The surface of UmuD that this minibinder covers is a patch of β-strands, rich in aromatic side chains and bordered by charged ones. UmuD is a bacterial protein of the SOS response to DNA damage. All structures and changes in binding described here come from prediction, not experiment.

Target: MKKQLNTQKIELIQHESSEQRYPYIGNVQAGFPSPAEDFFHDYISLDELLVDHKETTFFARVSGSSMGNDFSDGDLLIIDKSLEWEENKIALCFIDGEFTLKRIKLKDGKCYLVPSNKDFPLIEVNYEQGVTIWGVVKYSIRKH

Starting binder: QYEKYLERIIRAARKAFEKYLKRRGLSEDDEEAQKLFEDFIEAIKKAKDLADIDFLFLQFFLNMNGIIIVNV

Co-folded model of the target and the binder:
């Protein structure tokens, strides 16, 4: 048992699709200022921007201390189960009955997870032994 | 493959259930806990695709724990 437990937790949020669109002030070309009538000529749907694969995408909220983690209290995570496992991406993992966030390390054709305590060896992803990746964190959205 | 994925999810759910029992100080004979697990097993056998399996597992996990605690 670690002397100091990480109190960070992830709250899963069920996503309901919305077709709501919002004005988007996107890329403005230098040298050609538009009159005011060009305001909001682009529109954006958050679902279309943030969700590539609806059936494999899940939303979760980080709750608790940010110590020992790249994430802060209240961060919204968008996780996609269909994404490729790439070096240095953050994965939502399910290990020994619990969800945890770990960085992916690819080595010798195998996939490993980087433990929070660097004194521990890399953790090989092994579904037979219950070390699994639930999905890759695609976005993290921080409230200020 | 769907069948292999289902088997892995059931194993993961059993490990989560074992931790749930231990945290709550419940025996395997606890009727309420057993109903929770059996309802999950019944539901996941009727799942129509991989997305349903994922959703049911997440719902099962939430029903047991209320929140998800992530160790870093």
């Amino acid at each position: 048992m670690k002397k100091q437990l990480n109190t960070q937790k992830i709250e899963l949020i069920q996503h309901e699709s919305s077709e709501q669109r919002y004005p988007y002030i996107g890329n403005v070309q230098a040298g050609f200022p538009s009159p005011a009538e060009d305001f909001f000529h682009d529109y954006i749907s958050l679902d279309e921007l943030l969700v590539d694969h609806k059936e494999t995408t899940f939303f979760a909220r980080v709750s608790g201390s940010s110590m020992g983690n790249d994430f802060s209290d209240g961060d919204l995570l968008i996780i996609d189960k269909s994404l490729e496992w790439e070096e240095n991406k953050i994965a939502l993992c399910f290990i020994d009955g619990e969800f945890t966030l770990k960085r992916i390390k690819l080595k010798d054709g195998k996939c490993y997870l980087v433990p929070s305590n660097k004194d521990f060896p890399l953790i090989e992803v092994n579904y037979e032994q219950g070390v699994t990746i639930w999905g890759v964190v695609k976005y993290s959205i921080r409230k200020h | 493959q769907y069948e292999k994925y289902l088997e892995r999810i059931i194993r993961a759910a059993r490990k989560a259930f074992e931790k749930y029992l231990k945290r709550r100080g419940l025996s395997e004979d606890d009727e309420e806990a057993q109903k929770l697990f059996e309802d999950f097993i019944e539901a996941i056998k009727k799942a129509k695709d991989l997305a349903d399996i994922d959703f049911l597992f997440l719902q099962f996990f939430l029903n047991m724990n209320g929140i998800i605690i992530v160790n870093v």

Binder helices 1 and 3 rest on target F94, F99 and W134, while the binder's C-terminal tail runs along the target's N-terminal segment. Each variant is built on and compared with the template, the best design so far. Changed residues are always the binder's.

We begin with R23L+I68V. R23, in helix 1, forms a salt bridge with target E98; I68, in the tail, packs against target I10, L12 and F99. The variant ranks worse and has no reliable pose. Lost charge or reduced hydrophobic bulk could be responsible.

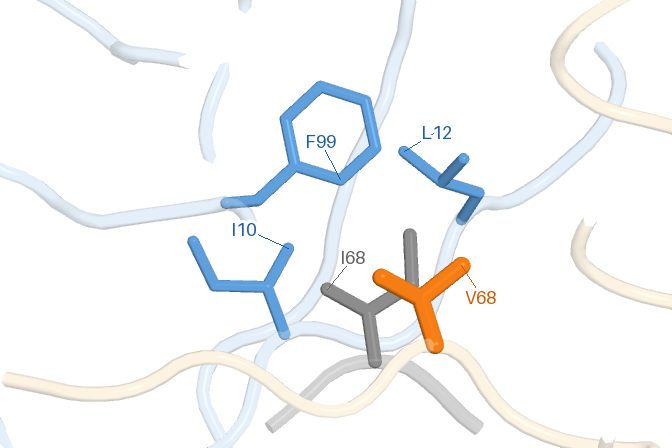
I68V overlaid on the template's pose near target I10, L12 and F99, with the old side chain gray, the new one orange and target residues blue. Throughout, dashed lines are the polar contacts of just the one model drawn; the text goes by what most predictions agree on, which may be fewer bonds.

Y5E+K19M alters helix 1, where Y5 hydrogen-bonds to target K81 and K19 pairs with target D96 and E98. Predicted affinity is lower, and the binder's placement is uncertain. Methionine has lysine's reach without its charge, a plausible handicap beside acidic residues.

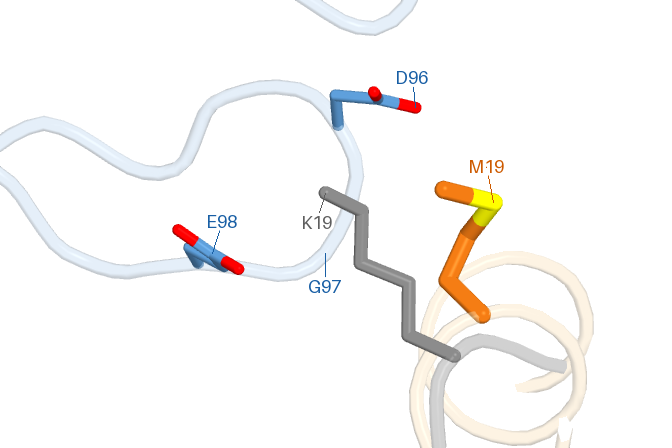
K19M overlaid on the template's pose, with target D96, G97 and E98.

R23Q+I68V puts a neutral polar residue in place of the arginine facing target E98, and shortens the isoleucine on target I10, L12 and F99. This ranks worse, without a dependable pose. Both position 23 variants include I68V, so arginine's contribution remains unclear.

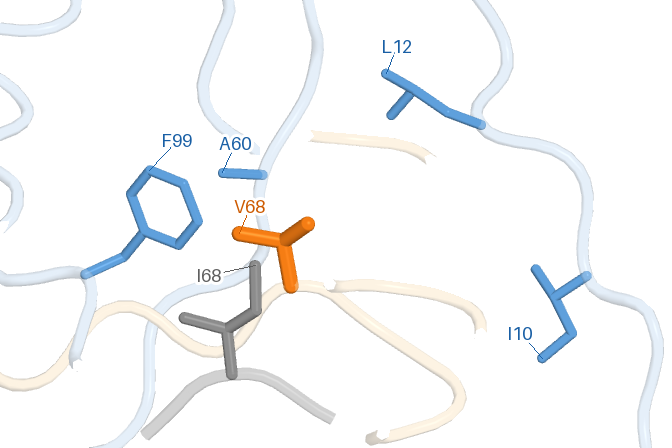
I68V with target I10, L12, A60 and F99.

In K19H+V72L, the lysine is the partner of target D96 and E98, and the terminal valine touches target N6 and S116. The modelled interface deteriorates, leaving the pose unresolved. Histidine, shorter and mostly neutral, probably substitutes poorly for lysine.

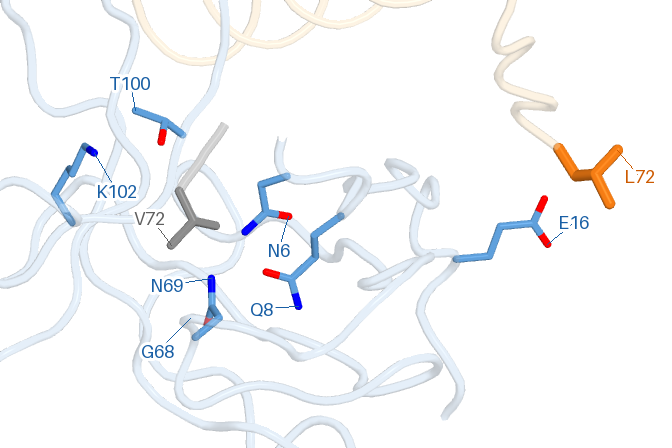
V72L overlaid on the template's pose, with target N6, Q8 and T100 among its neighbours.

Y5R+F55A replaces the tyrosine bonded to target K81 and a helix 3 phenylalanine that only grazes target Q14. The variant ranks better and becomes the template. R5 has no stable partner and A55 just brushes target L12, but the binder shifts. Its R8 pairs with target E128, its A16 reaches target F94, and its tail leaves target I10 for the strand containing R61. The gain may come from this repositioning.

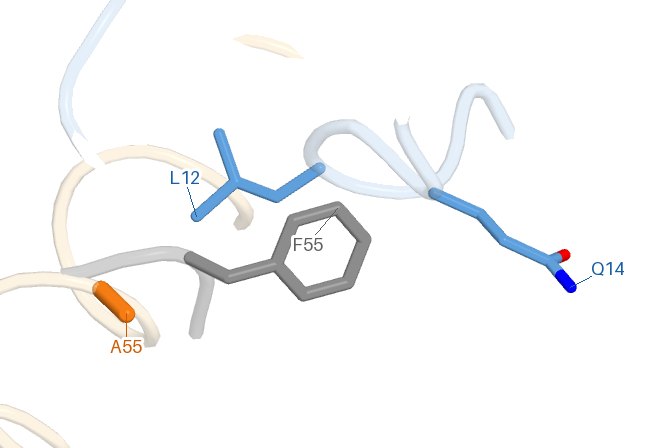
F55A with target L12 and Q14.

Next comes E31P+I67E. E31, in helix 2, has no steady partner; I67, in the tail, lies against target A60 and R61. Predicted affinity is far higher, and both changes are kept. P31 makes no lasting contact, whereas E67 forms a salt bridge with target R61. Binder V70 also reaches target L77, although binder R23 loses its salt bridge. Charge pairing at 67 is a likely reason, but proline could help indirectly.

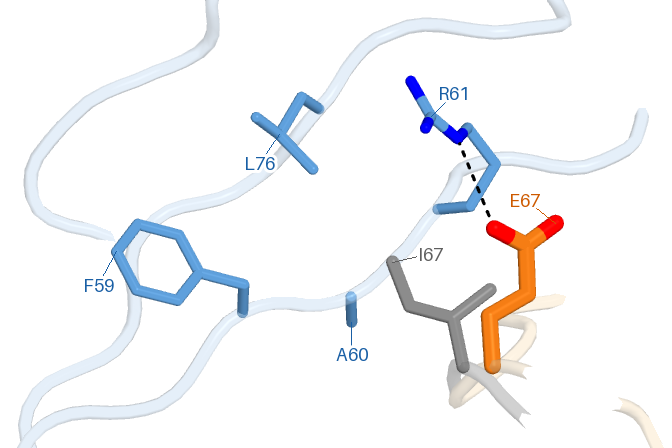
I67E with target F59, A60, R61 and L76.

E32W+G66V changes a helix 2 glutamate away from the interface and a loop glycine that skims target I10. The result ranks far worse. Neither new residue holds a contact, the pose moves, and binder I9 and A12 lose target W134 and F94. Valine may resist a backbone turn that glycine allows.

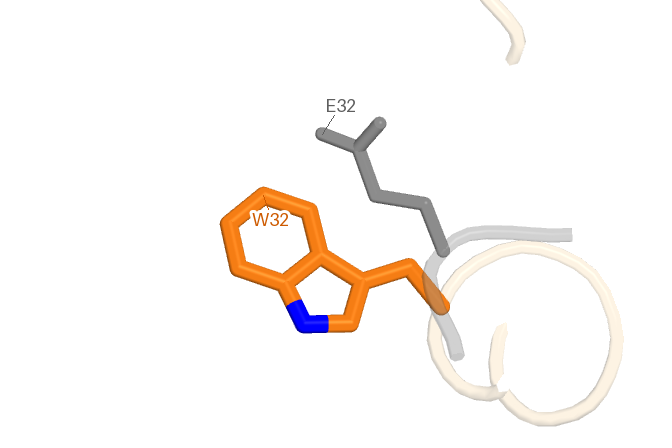
E32W with the old binder overlaid on the new pose and no target residue close enough to draw.

I68V+N71V concerns the tail. I68 now packs on target F58, A60 and F99, while N71 hydrogen-bonds to target E98, F99 and T100. The modelled interface deteriorates sharply. The pose shifts, V68 no longer reaches target F58, and V71 loses asparagine's hydrogen bonds, including those through the backbone. The tail seems less well seated.

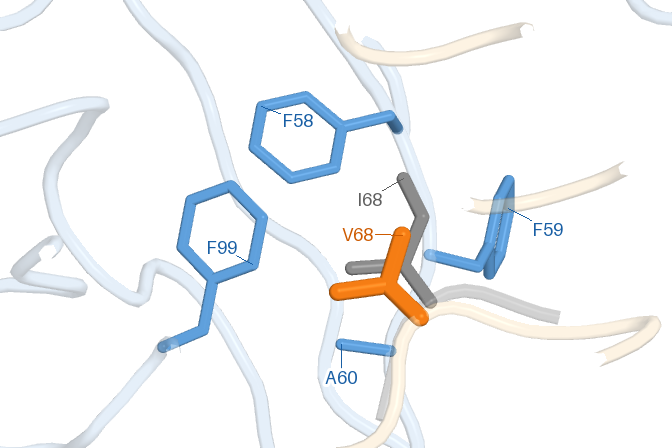
I68V with target F58, F59, A60 and F99.

N71Y+V72L replaces that same hydrogen-bonding asparagine, along with the valine now resting on target V62, G64, S65 and L101. Predicted affinity is higher, making this the template. Y71 keeps the backbone bonds to target F99 and T100 and packs on target S63 and E98. L72 reaches target F71, and binder R23 regains target E98. Larger side chains probably fill this area better. V72L accompanied a loss earlier, but with another change and another pose.

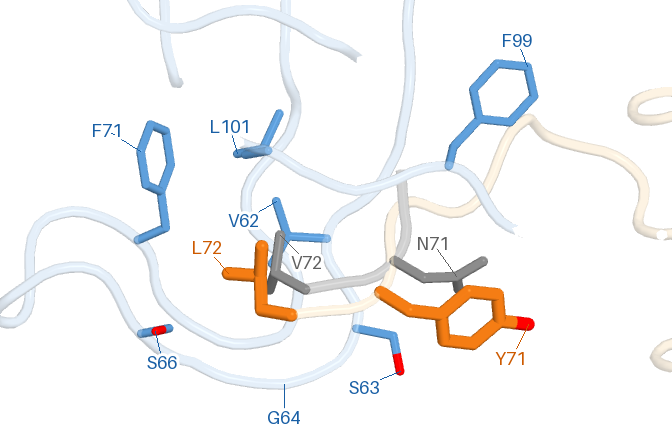
N71Y and V72L with target V62, S63, F71, F99 and L101.

D52E+Q59E changes helix 3 residues that lack steady partners. The ranking is essentially unchanged, so the template stays. Neither glutamate engages the target, and the loss of binder A16's contact with target F94 appears to cost little.

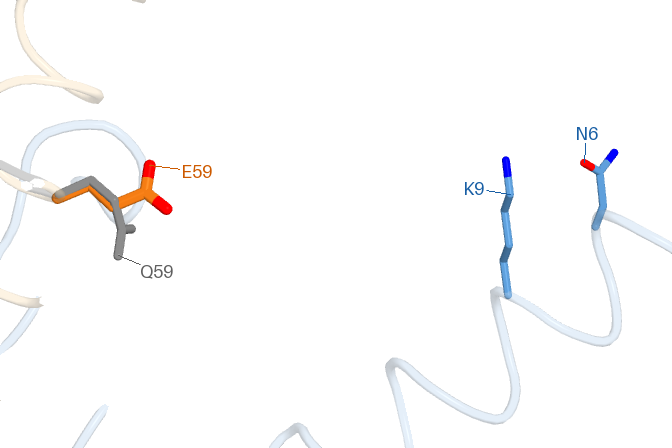
Q59E with target N6 and K9.

A55L+I68V enlarges an alanine that brushes target I10 and trims the isoleucine on target F58, A60 and F99. Predicted affinity is much lower. The binder moves, L55 only grazes target L12, and V68 again misses target F58. That recurring loss suggests valine is too short, though bulk at 55 may contribute.

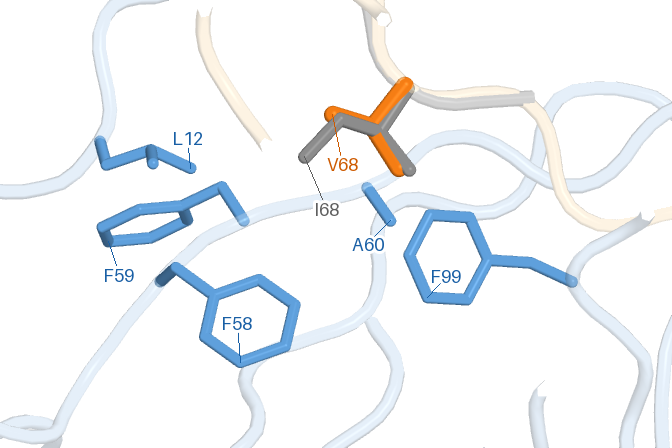
I68V with target L12, F58, A60 and F99.

A55P+I68L revisits the alanine near target I10 and the isoleucine on target F58, A60 and F99. It ranks worse. L68 retains isoleucine's partners and P55 has none, so contacts explain little. Proline may distort helix 3, or leucine's shape may fit less well.

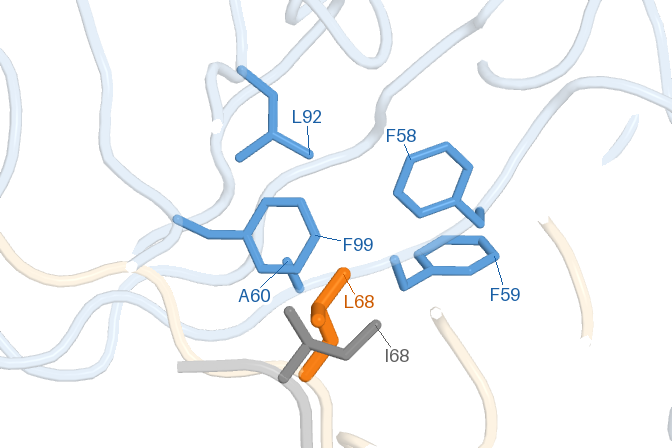
I68L with target F58, A60, L92 and F99.

In helix 1, K4R+I9W changes a lysine just touching target E128 and an isoleucine against target W134. The modelled interface deteriorates. R4 finds no partner, W9 still meets target W134, and binder K15 pairs with target D96 while binder A16 leaves target F94. The bulky tryptophan may nudge the helix aside.

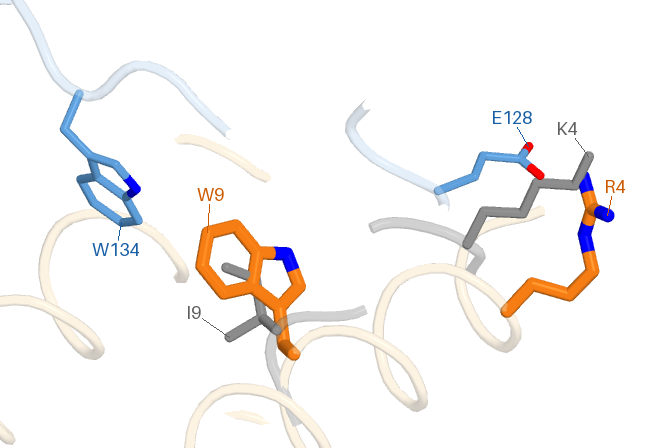
K4R and I9W with target E128 and W134.

L58T+F61Y alters helix 3, where L58 contacts target F58 and W134, and F61 contacts target F94 and F99. This variant ranks far worse. T58 hardly reaches target W134, Y61 loses target F94, and binder K19 releases target D96. Both changes bring hydroxyls to a hydrophobic patch, where they are probably costly to bury.

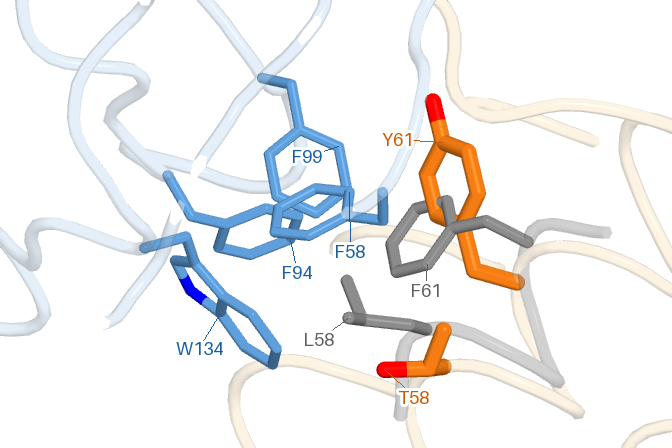
L58T and F61Y with target F58, F94, F99 and W134.

E42R+L56I changes residues in helices 2 and 3 with no regular target contact. Predicted affinity stays about level, and the template is retained. The replacements also remain outside the interface, which probably explains why even a charge reversal is tolerated.

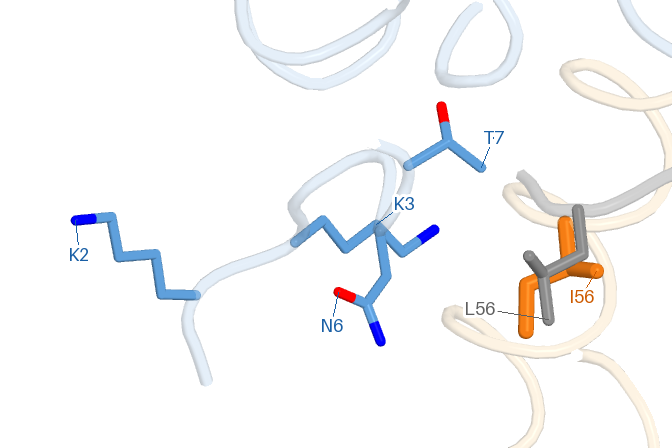
L56I with target K2, K3, N6 and T7.

Consider F57L+V70S. F57, in helix 3, touches target F94, F99 and W134. V70, in the tail's strand, packs among target L77, L92, F99 and L101 and makes backbone bonds to target R61 and S63. Predicted affinity is far lower, and no trustworthy pose emerges. Losing an aromatic ring and placing serine in a nonpolar pocket could each undermine the packing.

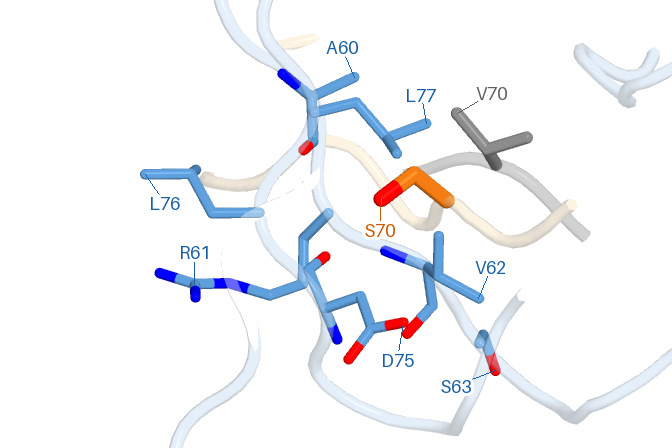
V70S overlaid on the template's pose, with target R61, V62, S63 and L77.

D54K+I68T reverses the charge of a helix 3 aspartate paired with target K81 and makes the residue on target F58, A60 and F99 polar. The variant ranks far worse, with no well-defined pose. Lysine would be expected to repel target K81, and threonine offers less hydrophobic surface.

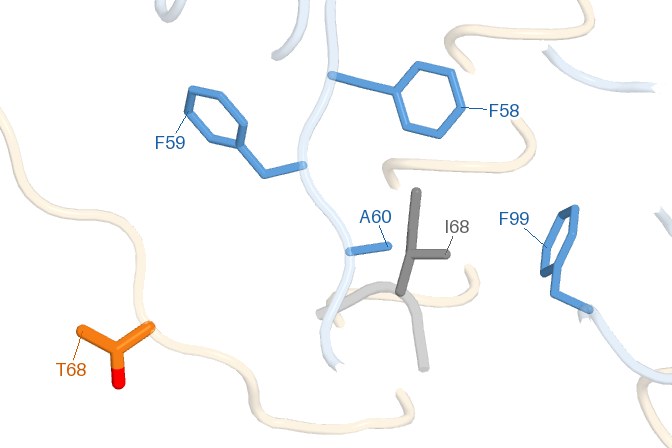
I68T overlaid on the template's pose, with target F58, F59, A60 and F99.

The best design overall carries Y5R+E31P+F55A+I67E+N71Y+V72L. It ranks far better than the start, and its interface is predicted with confidence.

Final binder: QYEKRLERIIRAARKAFEKYLKRRGLSEDDPEAQKLFEDFIEAIKKAKDLADIDALFLQFFLNMNGEIIVYL

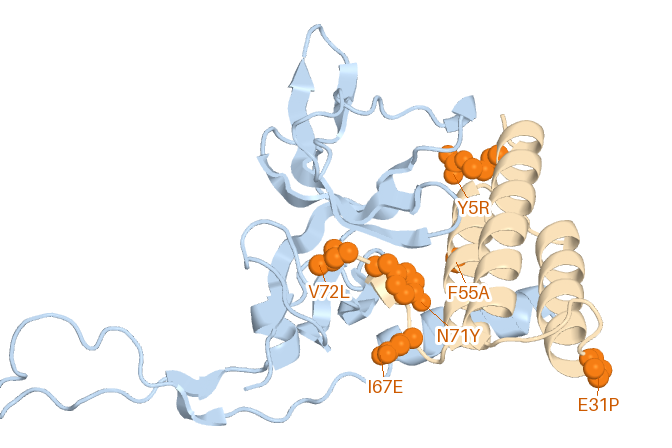
The final complex, with the target pale blue, the binder pale orange and side chains that differ from the start as orange spheres.

What does this target want? Changes came in pairs, so individual preferences remain inferences. The predictions favor nonpolar cover for target F58, F94, F99 and W134, supplied by binder I9, A12, F57, L58, F61 and I68. They favor a tail that hydrogen-bonds through its backbone to target R61, S63 and F99, with valine at 70 and larger side chains, tyrosine and leucine, at 71 and 72. At the rim they favor complementary charges: binder R8 for target E128, binder K19 for target D96 and E98, binder D54 for target K81, and binder E67 for target R61.

The predictions argue against shrinking the central hydrophobic residues or making them polar, and against removing the charge at 19 or reversing it at 54. Every variant replacing binder I68 ranks worse. Binder G66 and A55 seem best left small, and tryptophan at 9 brings no evident benefit. Binder positions 42, 52, 56 and 59 appear tolerant of the changes tried.